User: The target is holo-[acyl-carrier-protein] synthase: MIRGIGIDIVEVNRISDMVDKWGERFLNKVYTPYEVNYCKFKSNTYECLAGRFAAKEAFVKMLGTGFKHIYFKDIEVRSDEKGKPYLRIKGNADRLTKESGIKRIHLSISHERKFAIAFVVGEEG

The starting minibinder is: QYEDEFLRDFRRFLREHGLGEEFESVIKRKGLNDDEIVRIYLELYGRSEAEIKRIAKKLLEELQ

A model of the two together, with the target as the first chain:
């Protein structure tokens, strides 16, 4: 049973502009070390970062709670051995997910030069 | 308590665009956390003055 869905689209240049201005300070507020290191090795670093930002936004929309109760870094995008992205959730994000009856979370990310989009589905399992 | 340099820069950005008082009132009243402030700054940074004013007005209405 599907309990929630969320979608978000992010302009890549919004991310690159913040990185250009703030560098590590912006990165460290939004991304985990894993996410930063993963994206650094991509040919399209800012598309990768924008996709992770969109994934965090889409997750929060899927729950319907807003970021007031959830932190960006509690929502980590990882890649499995086949390169497929998935979410690792901790802290209040994990607690709220469980309270909502969500047992499985699905993530899909797509990006083009100017935009990244992420789609998140939570299901009760 | 210690004010984050990022938040201080955002407040300076808002003052430069004539939005400081309006956003300060909302930030204090709603207790916006750093992550919500990052989202707002990301929406406004690098845009034209006209776009900043338009987007800021919409954001302030949504935050009421």
């Amino acid at each position: 049973m599907i309990r929630g869905i969320g979608i978000d689209i992010v302009e890549v240049n919004r991310i690159s502009d913040m990185v250009d201005k703030w560098g590590e300070r912006f990165l460290n507020k939004v991304y985990t070390p894993y996410e930063v290191n993963y994206c650094k090795f991509k040919s399209n670093t800012y598309e990768c970062l924008a996709g992770r930002f969109a994934a965090k936004e889409a997750f929060v929309k899927m729950l319907g709670t807003g970021f007031k109760h959830i932190y960006f870094k509690d929502i980590e995008v990882r890649s499995d051995e086949k390169g497929k992205p998935y979410l690792r959730i901790k802290g209040n994000a994990d607690r709220l997910t469980k309270e909502s009856g969500i047992k499985r979370i699905h993530l899909s990310i797509s990006h083009e030069r100017k935009f990244a989009i992420a789609f998140v589905v939570g299901e009760e399992g | 308590q210690y004010e984050d340099e990022f938040l201080r820069d955002f407040r300076r950005f808002l003052r430069e665009h004539g939005l400081g008082e309006e956003f300060e009132s909302v930030i204090k009243r709603k207790g916006l956390n750093d992550d919500e402030i990052v989202r707002i700054y990301l929406e406004l940074y690098g845009r034209s003055e006209a776009e900043i004013k338009r987007i800021a007005k919409k954001l302030l209405e949504e935050l009421q």

Where do they meet?

Expert: The binder's first and third helices cover a mostly helical target surface, where hydrophobic Met18, Trp22, Phe26, Phe53 and Phe72 lie among charged Arg14, Lys29 and Glu57. All structures and binding effects here are predictions and may be mistaken.

User: What about mutating the binder's valine 38 to tyrosine and arginine 39 to isoleucine?

Expert: In helix 3, Val38 touches target Phe26 and Lys29, while Arg39 pairs with target Glu57. Predicted binding is reduced. No reliable pose emerges, so crowding and a lost salt bridge are only possibilities.

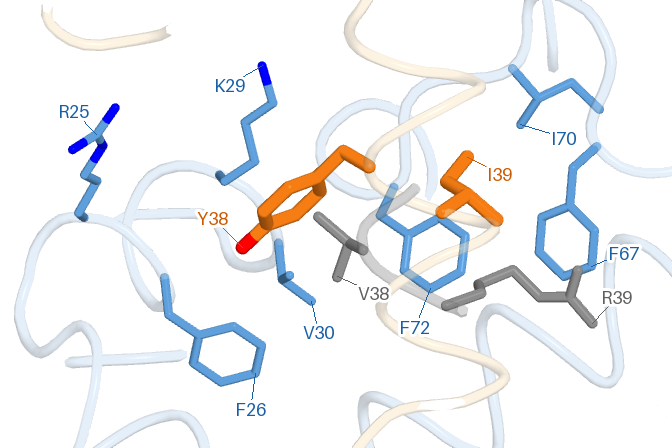
Valine 38 to tyrosine and arginine 39 to isoleucine (old gray, new orange), near target Phe26 and Phe72 (blue). Dashes in these pictures mark polar contacts in a single prediction; the text counts only contacts that most of the models share.

User: Tyrosine 41 to tryptophan with leucine 42 to glutamate?

Expert: Also in helix 3, Tyr41 meets target Met18, and Leu42 meets target Phe26 and Phe53. The predicted loss is large. The mutant cannot be placed confidently, but burying a charge is plausibly costly.

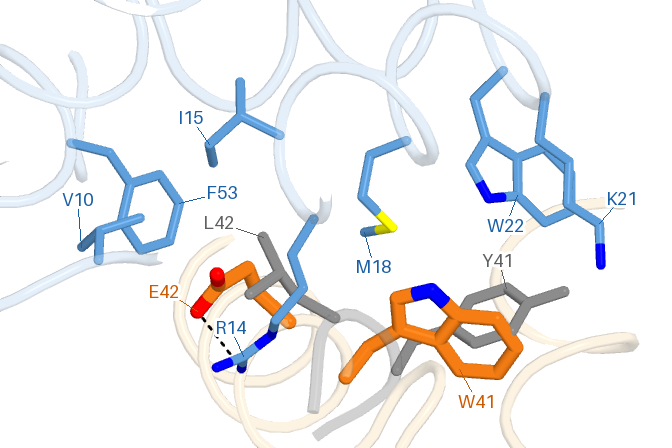
Tyrosine 41 to tryptophan and leucine 42 to glutamate, near target Met18 and Phe53.

User: Leucine 7 to phenylalanine with leucine 42 to phenylalanine?

Expert: Leu7, in helix 1, lacks steady target contact, while Leu42 lies against those two aromatics. A large predicted gain makes this the current lead. Phe7 reaches target Lys29, and Phe42 adds packing against target Arg14, Ile15 and Met18. Fuller packing probably helps, though either mutation could be responsible.

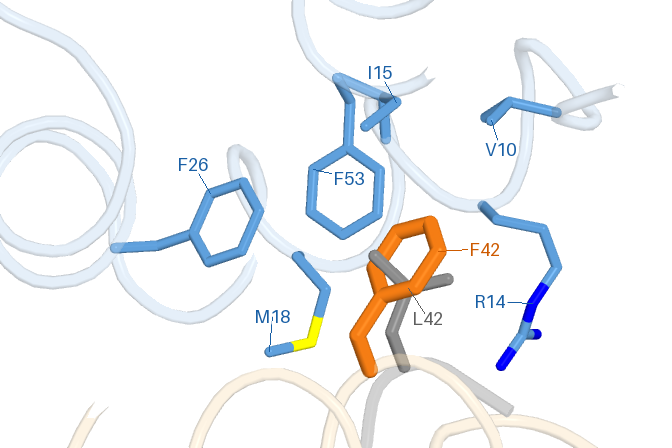
Leucine 42 to phenylalanine, near target Ile15, Met18, Phe26 and Phe53.

User: Aspartate 35 to serine?

Expert: Asp35, in helix 3, rests against target Tyr71 and Phe72, hydrogen-bonding to the latter's backbone. Predicted binding is improved, so serine stays. It keeps those contacts, and binder Asn33 gains a bond to target Ile70's backbone. A smaller, neutral residue may fit more comfortably.

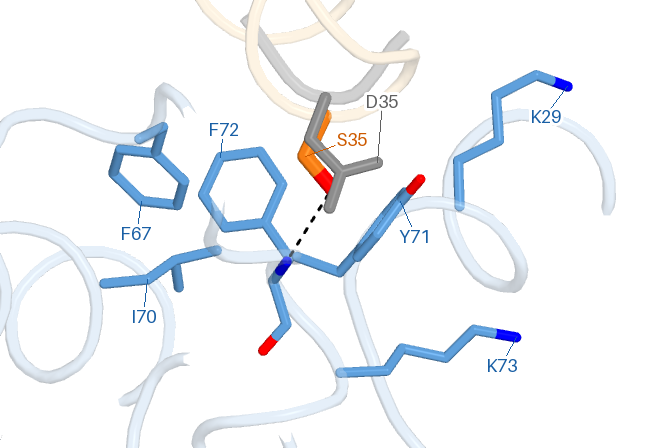
Aspartate 35 to serine, near target Tyr71 and Phe72.

User: Glycine 20 to asparagine with aspartate 34 to glutamate?

Expert: Gly20, in helix 2, has no lasting target contact; Asp34, in helix 3, grazes target Tyr71. Predicted binding is essentially unchanged, and neither is kept. Glu34 reaches target Lys29 without evident benefit.

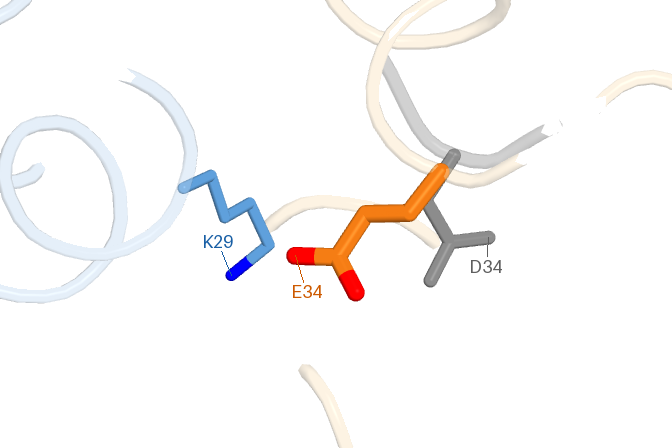
Aspartate 34 to glutamate, near target Lys29.

User: Phenylalanine 7 to valine with tyrosine 45 to aspartate?

Expert: Phe7 touches target Lys29, and loop residue Tyr45 covers target Asp17, Met18 and Lys21. Predicted binding is sharply reduced. Val7 loses its contact, and Asp45 packs only against Met18, suggesting that one or both rings matter.

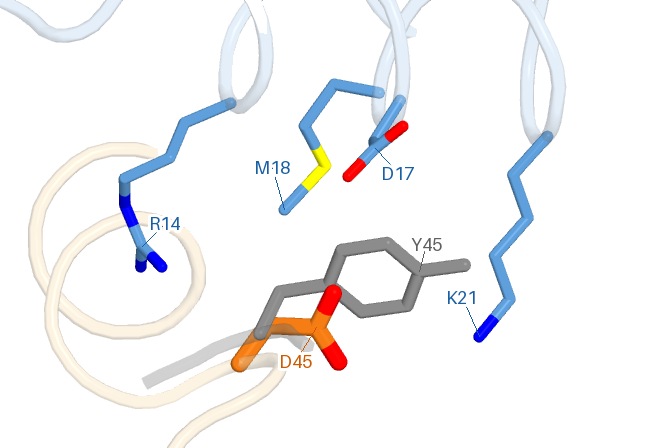
Tyrosine 45 to aspartate, near target Asp17, Met18 and Lys21.

User: Phenylalanine 6 to isoleucine with phenylalanine 7 to isoleucine?

Expert: Both touch target Lys29, and Phe6 also spans target Met18, Trp22 and Phe26. This is a predicted loss. Ile6 trades Met18 and Lys29 for target Arg25, and Ile7 disengages, perhaps lacking a ring's reach.

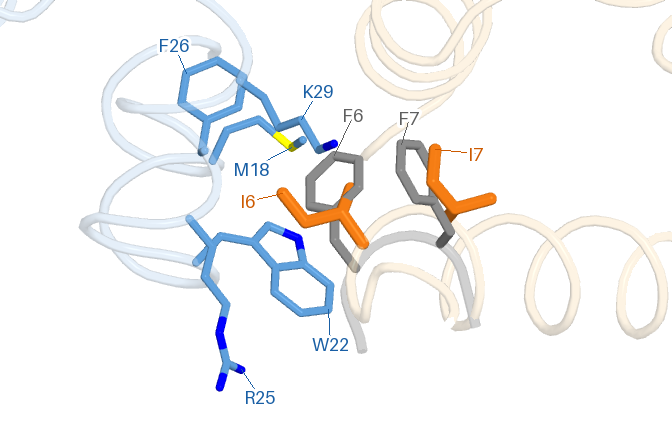
Phenylalanines 6 and 7 to isoleucine, near target Trp22, Phe26 and Lys29.

User: Aspartate 34 to glutamate alone?

Expert: Asp34 only brushes target Tyr71. Predicted binding is about the same, so the current lead stands. Glu34 again meets target Lys29, apparently adding little.

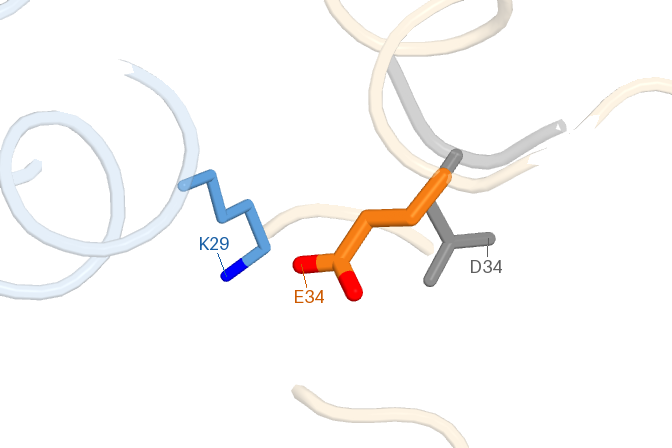
Aspartate 34 to glutamate, beside target Lys29.

User: Glutamate 5 to leucine with serine 35 to tryptophan?

Expert: Glu5, in helix 1, touches target Arg25; Ser35 bonds to target Phe72's backbone. A large predicted loss follows. Leu5 keeps its contact, but binder positions 33 and 35 lose their hydrogen bonds to the target backbone, possibly through tryptophan's bulk.

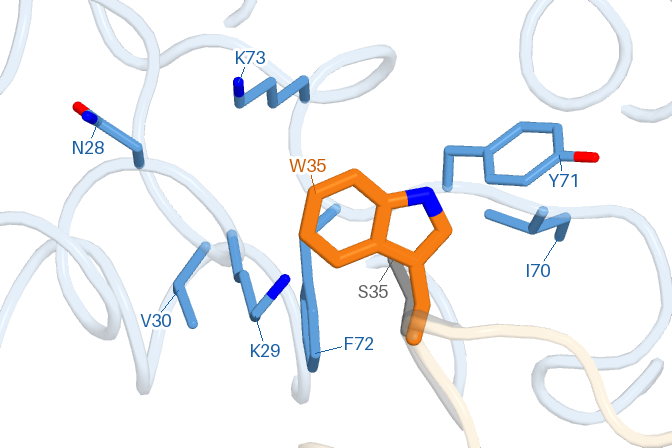
Serine 35 to tryptophan, near target Ile70, Tyr71 and Phe72.

User: Glycine 20 to asparagine with tyrosine 41 to phenylalanine?

Expert: Gly20 is off the interface, and Tyr41 touches target Met18. The pair brings a predicted gain and becomes the current lead. Phe41 shifts to target Trp22, which may suit a ring without a hydroxyl. Asn20 makes no steady contact and seemed neutral earlier, so Phe41 is the likelier cause.

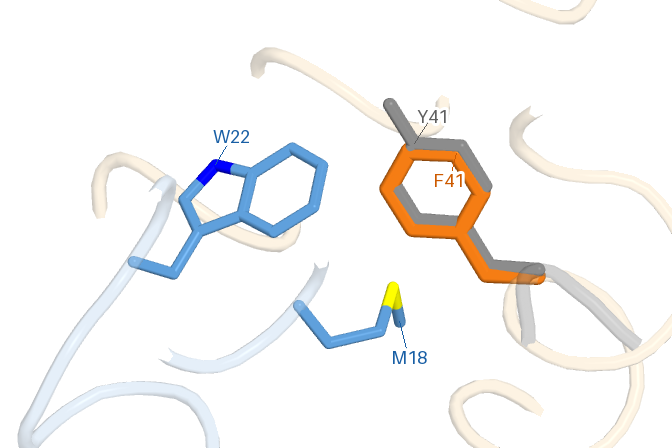
Tyrosine 41 to phenylalanine, near target Met18 and Trp22.

User: Serine 35 to phenylalanine with tyrosine 45 to glutamate?

Expert: Ser35 bonds to target Phe72, and Tyr45 now lies against target Met18 and Trp22. Predicted binding is greatly reduced. Phe35 loses the hydrogen bond, while Glu45 gains a salt bridge to target Lys21. That apparently cannot offset the added bulk, the missing tyrosine, or both.

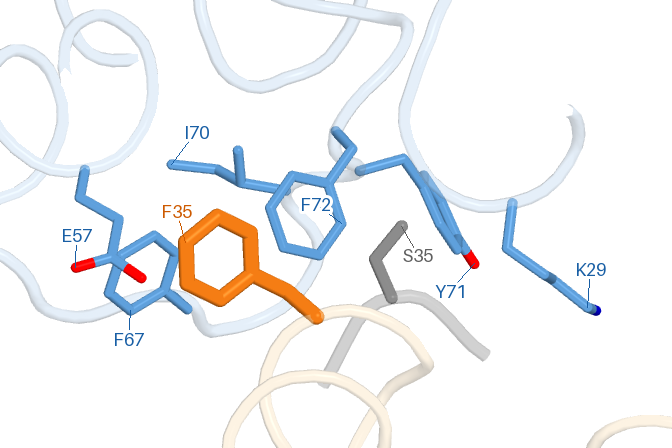
Serine 35 to phenylalanine, near target Phe67 and Phe72.

User: Serine 35 to tryptophan by itself?

Expert: Ser35 sits against target Tyr71 and Phe72. This mutation alone causes a large predicted loss. Trp35 touches more of the target, including Lys56, Val60 and Phe67, but forfeits the backbone bond. A small polar fit seems to matter more than extra contact.

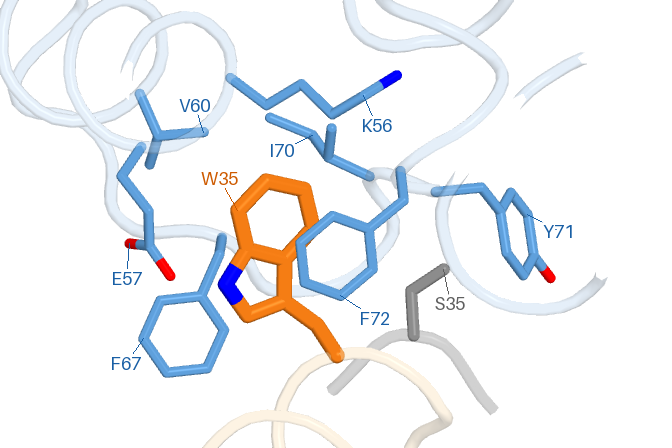
Serine 35 to tryptophan, near target Lys56, Val60, Phe67 and Phe72.

User: Asparagine 33 to lysine with phenylalanine 41 to valine?

Expert: Loop residue Asn33 bonds to the backbone of target His69 and Ile70; Phe41 touches target Trp22. Predicted binding is strongly reduced. Lys33 lets go, while Val41 still meets Trp22. The lost bonds may explain this, though removing the ring could contribute.

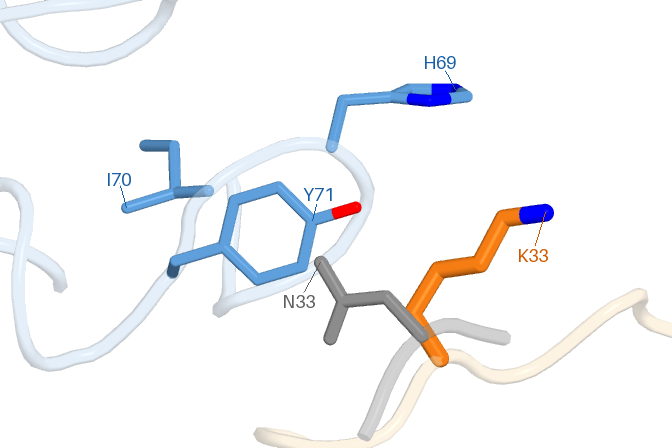
Asparagine 33 to lysine, near target His69, Ile70 and Tyr71.

User: Alanine 56 to glycine?

Expert: Binder Ala56, in helix 4, lies away from the target. Predicted binding is effectively unchanged, and alanine stays. Glycine is equally remote, which probably explains why.

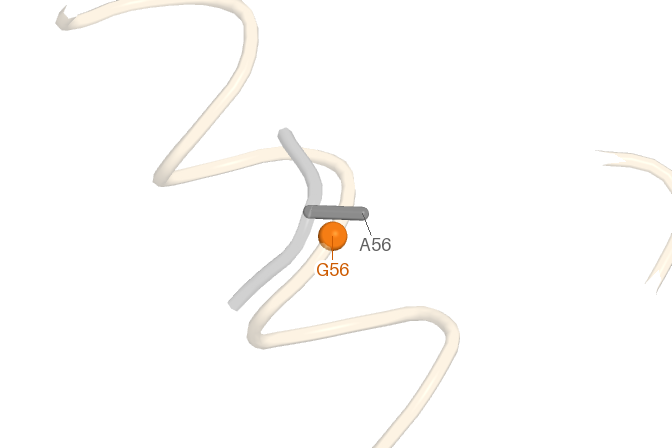
Alanine 56 to glycine, with no target residue nearby.

User: Aspartate 9 to asparagine with serine 35 to leucine?

Expert: Asp9, in helix 1, hydrogen-bonds to target Trp22, and Ser35 to target Phe72. The mutant shows a large predicted loss. It has no dependable pose, but the result fits the other bulky replacements of Ser35, without excluding a role for Asn9.

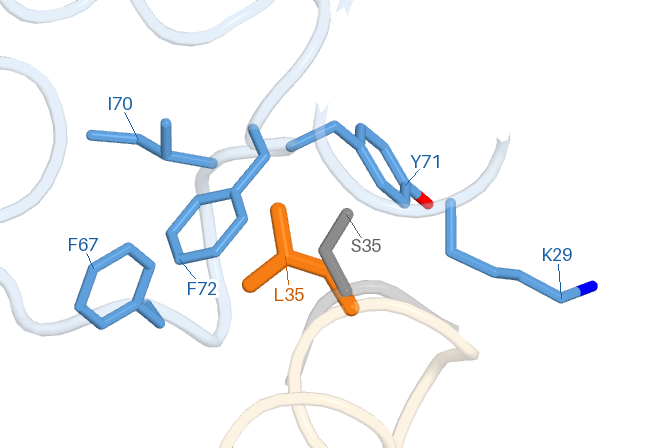
Serine 35 to leucine, near target Tyr71 and Phe72.

User: Glutamate 3 to serine with glutamine 64 to asparagine?

Expert: Both sit at the binder's ends without steady target contact. Predicted binding holds level, and neither is adopted. The replacements also stay unengaged, presumably leaving little to change.

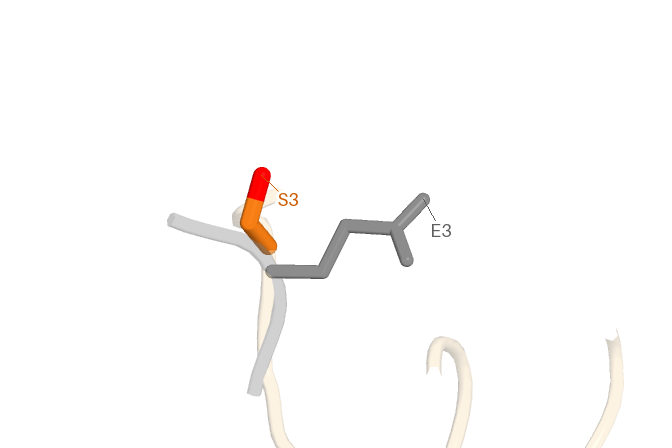
Glutamate 3 to serine, with no target residue nearby.

User: Arginine 47 to proline?

Expert: Loop residue Arg47 leans on target Arg14 despite their like charges. The result is a predicted loss. Pro47 hardly reaches Arg14, so lost packing or a constrained backbone may outweigh any relief from repulsion.

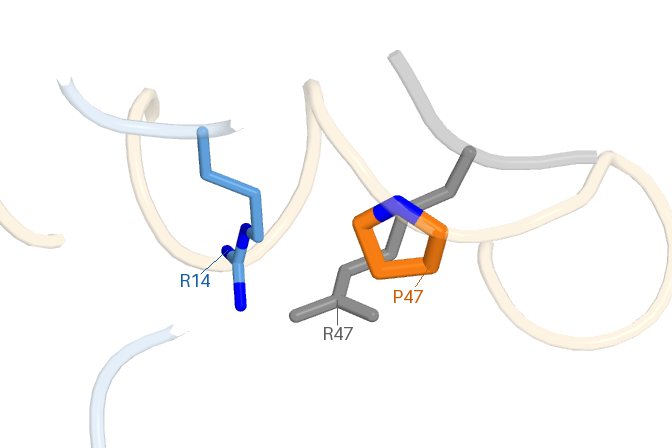
Arginine 47 to proline, near target Arg14.

User: Which design ranks best overall?

Expert: The current lead, a large predicted gain over the start, carrying Phe7, Asn20, Ser35, Phe41 and Phe42: QYEDEFFRDFRRFLREHGLNEEFESVIKRKGLNDSEIVRIFFELYGRSEAEIKRIAKKLLEELQ

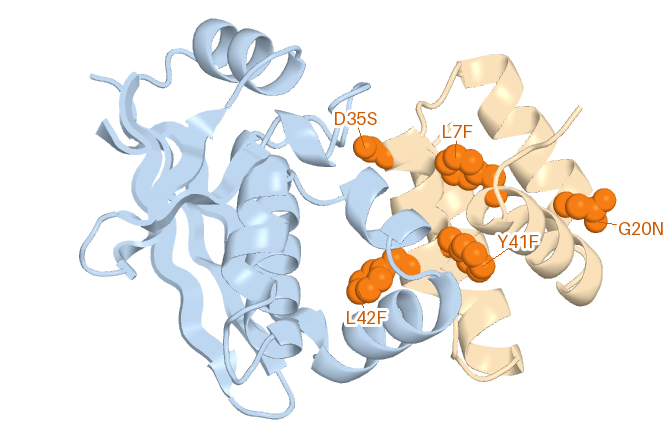
The final complex, with target pale blue, binder pale orange and mutated side chains as orange spheres.

User: What does this target want from a binder?

Expert: The predictions favor aromatic packing: binder Phe6, Phe41, Phe42 and Tyr45 over the target patch of Met18, Trp22, Phe26 and Phe53, with binder Phe7 against target Lys29. These positions change only in paired mutations, so their individual shares are uncertain.

They also favor compact polar residues, binder Asn33 and Ser35, bonding to the target backbone at His69, Ile70 and Phe72. Binder Val38 supplies hydrophobic packing, and Arg39 pairs with target Glu57.

Most clearly, they argue against bulk at binder position 35 and proline at 47. With less certainty, they disfavor acidic residues at 42 or 45 and smaller branched side chains at 6 and 7.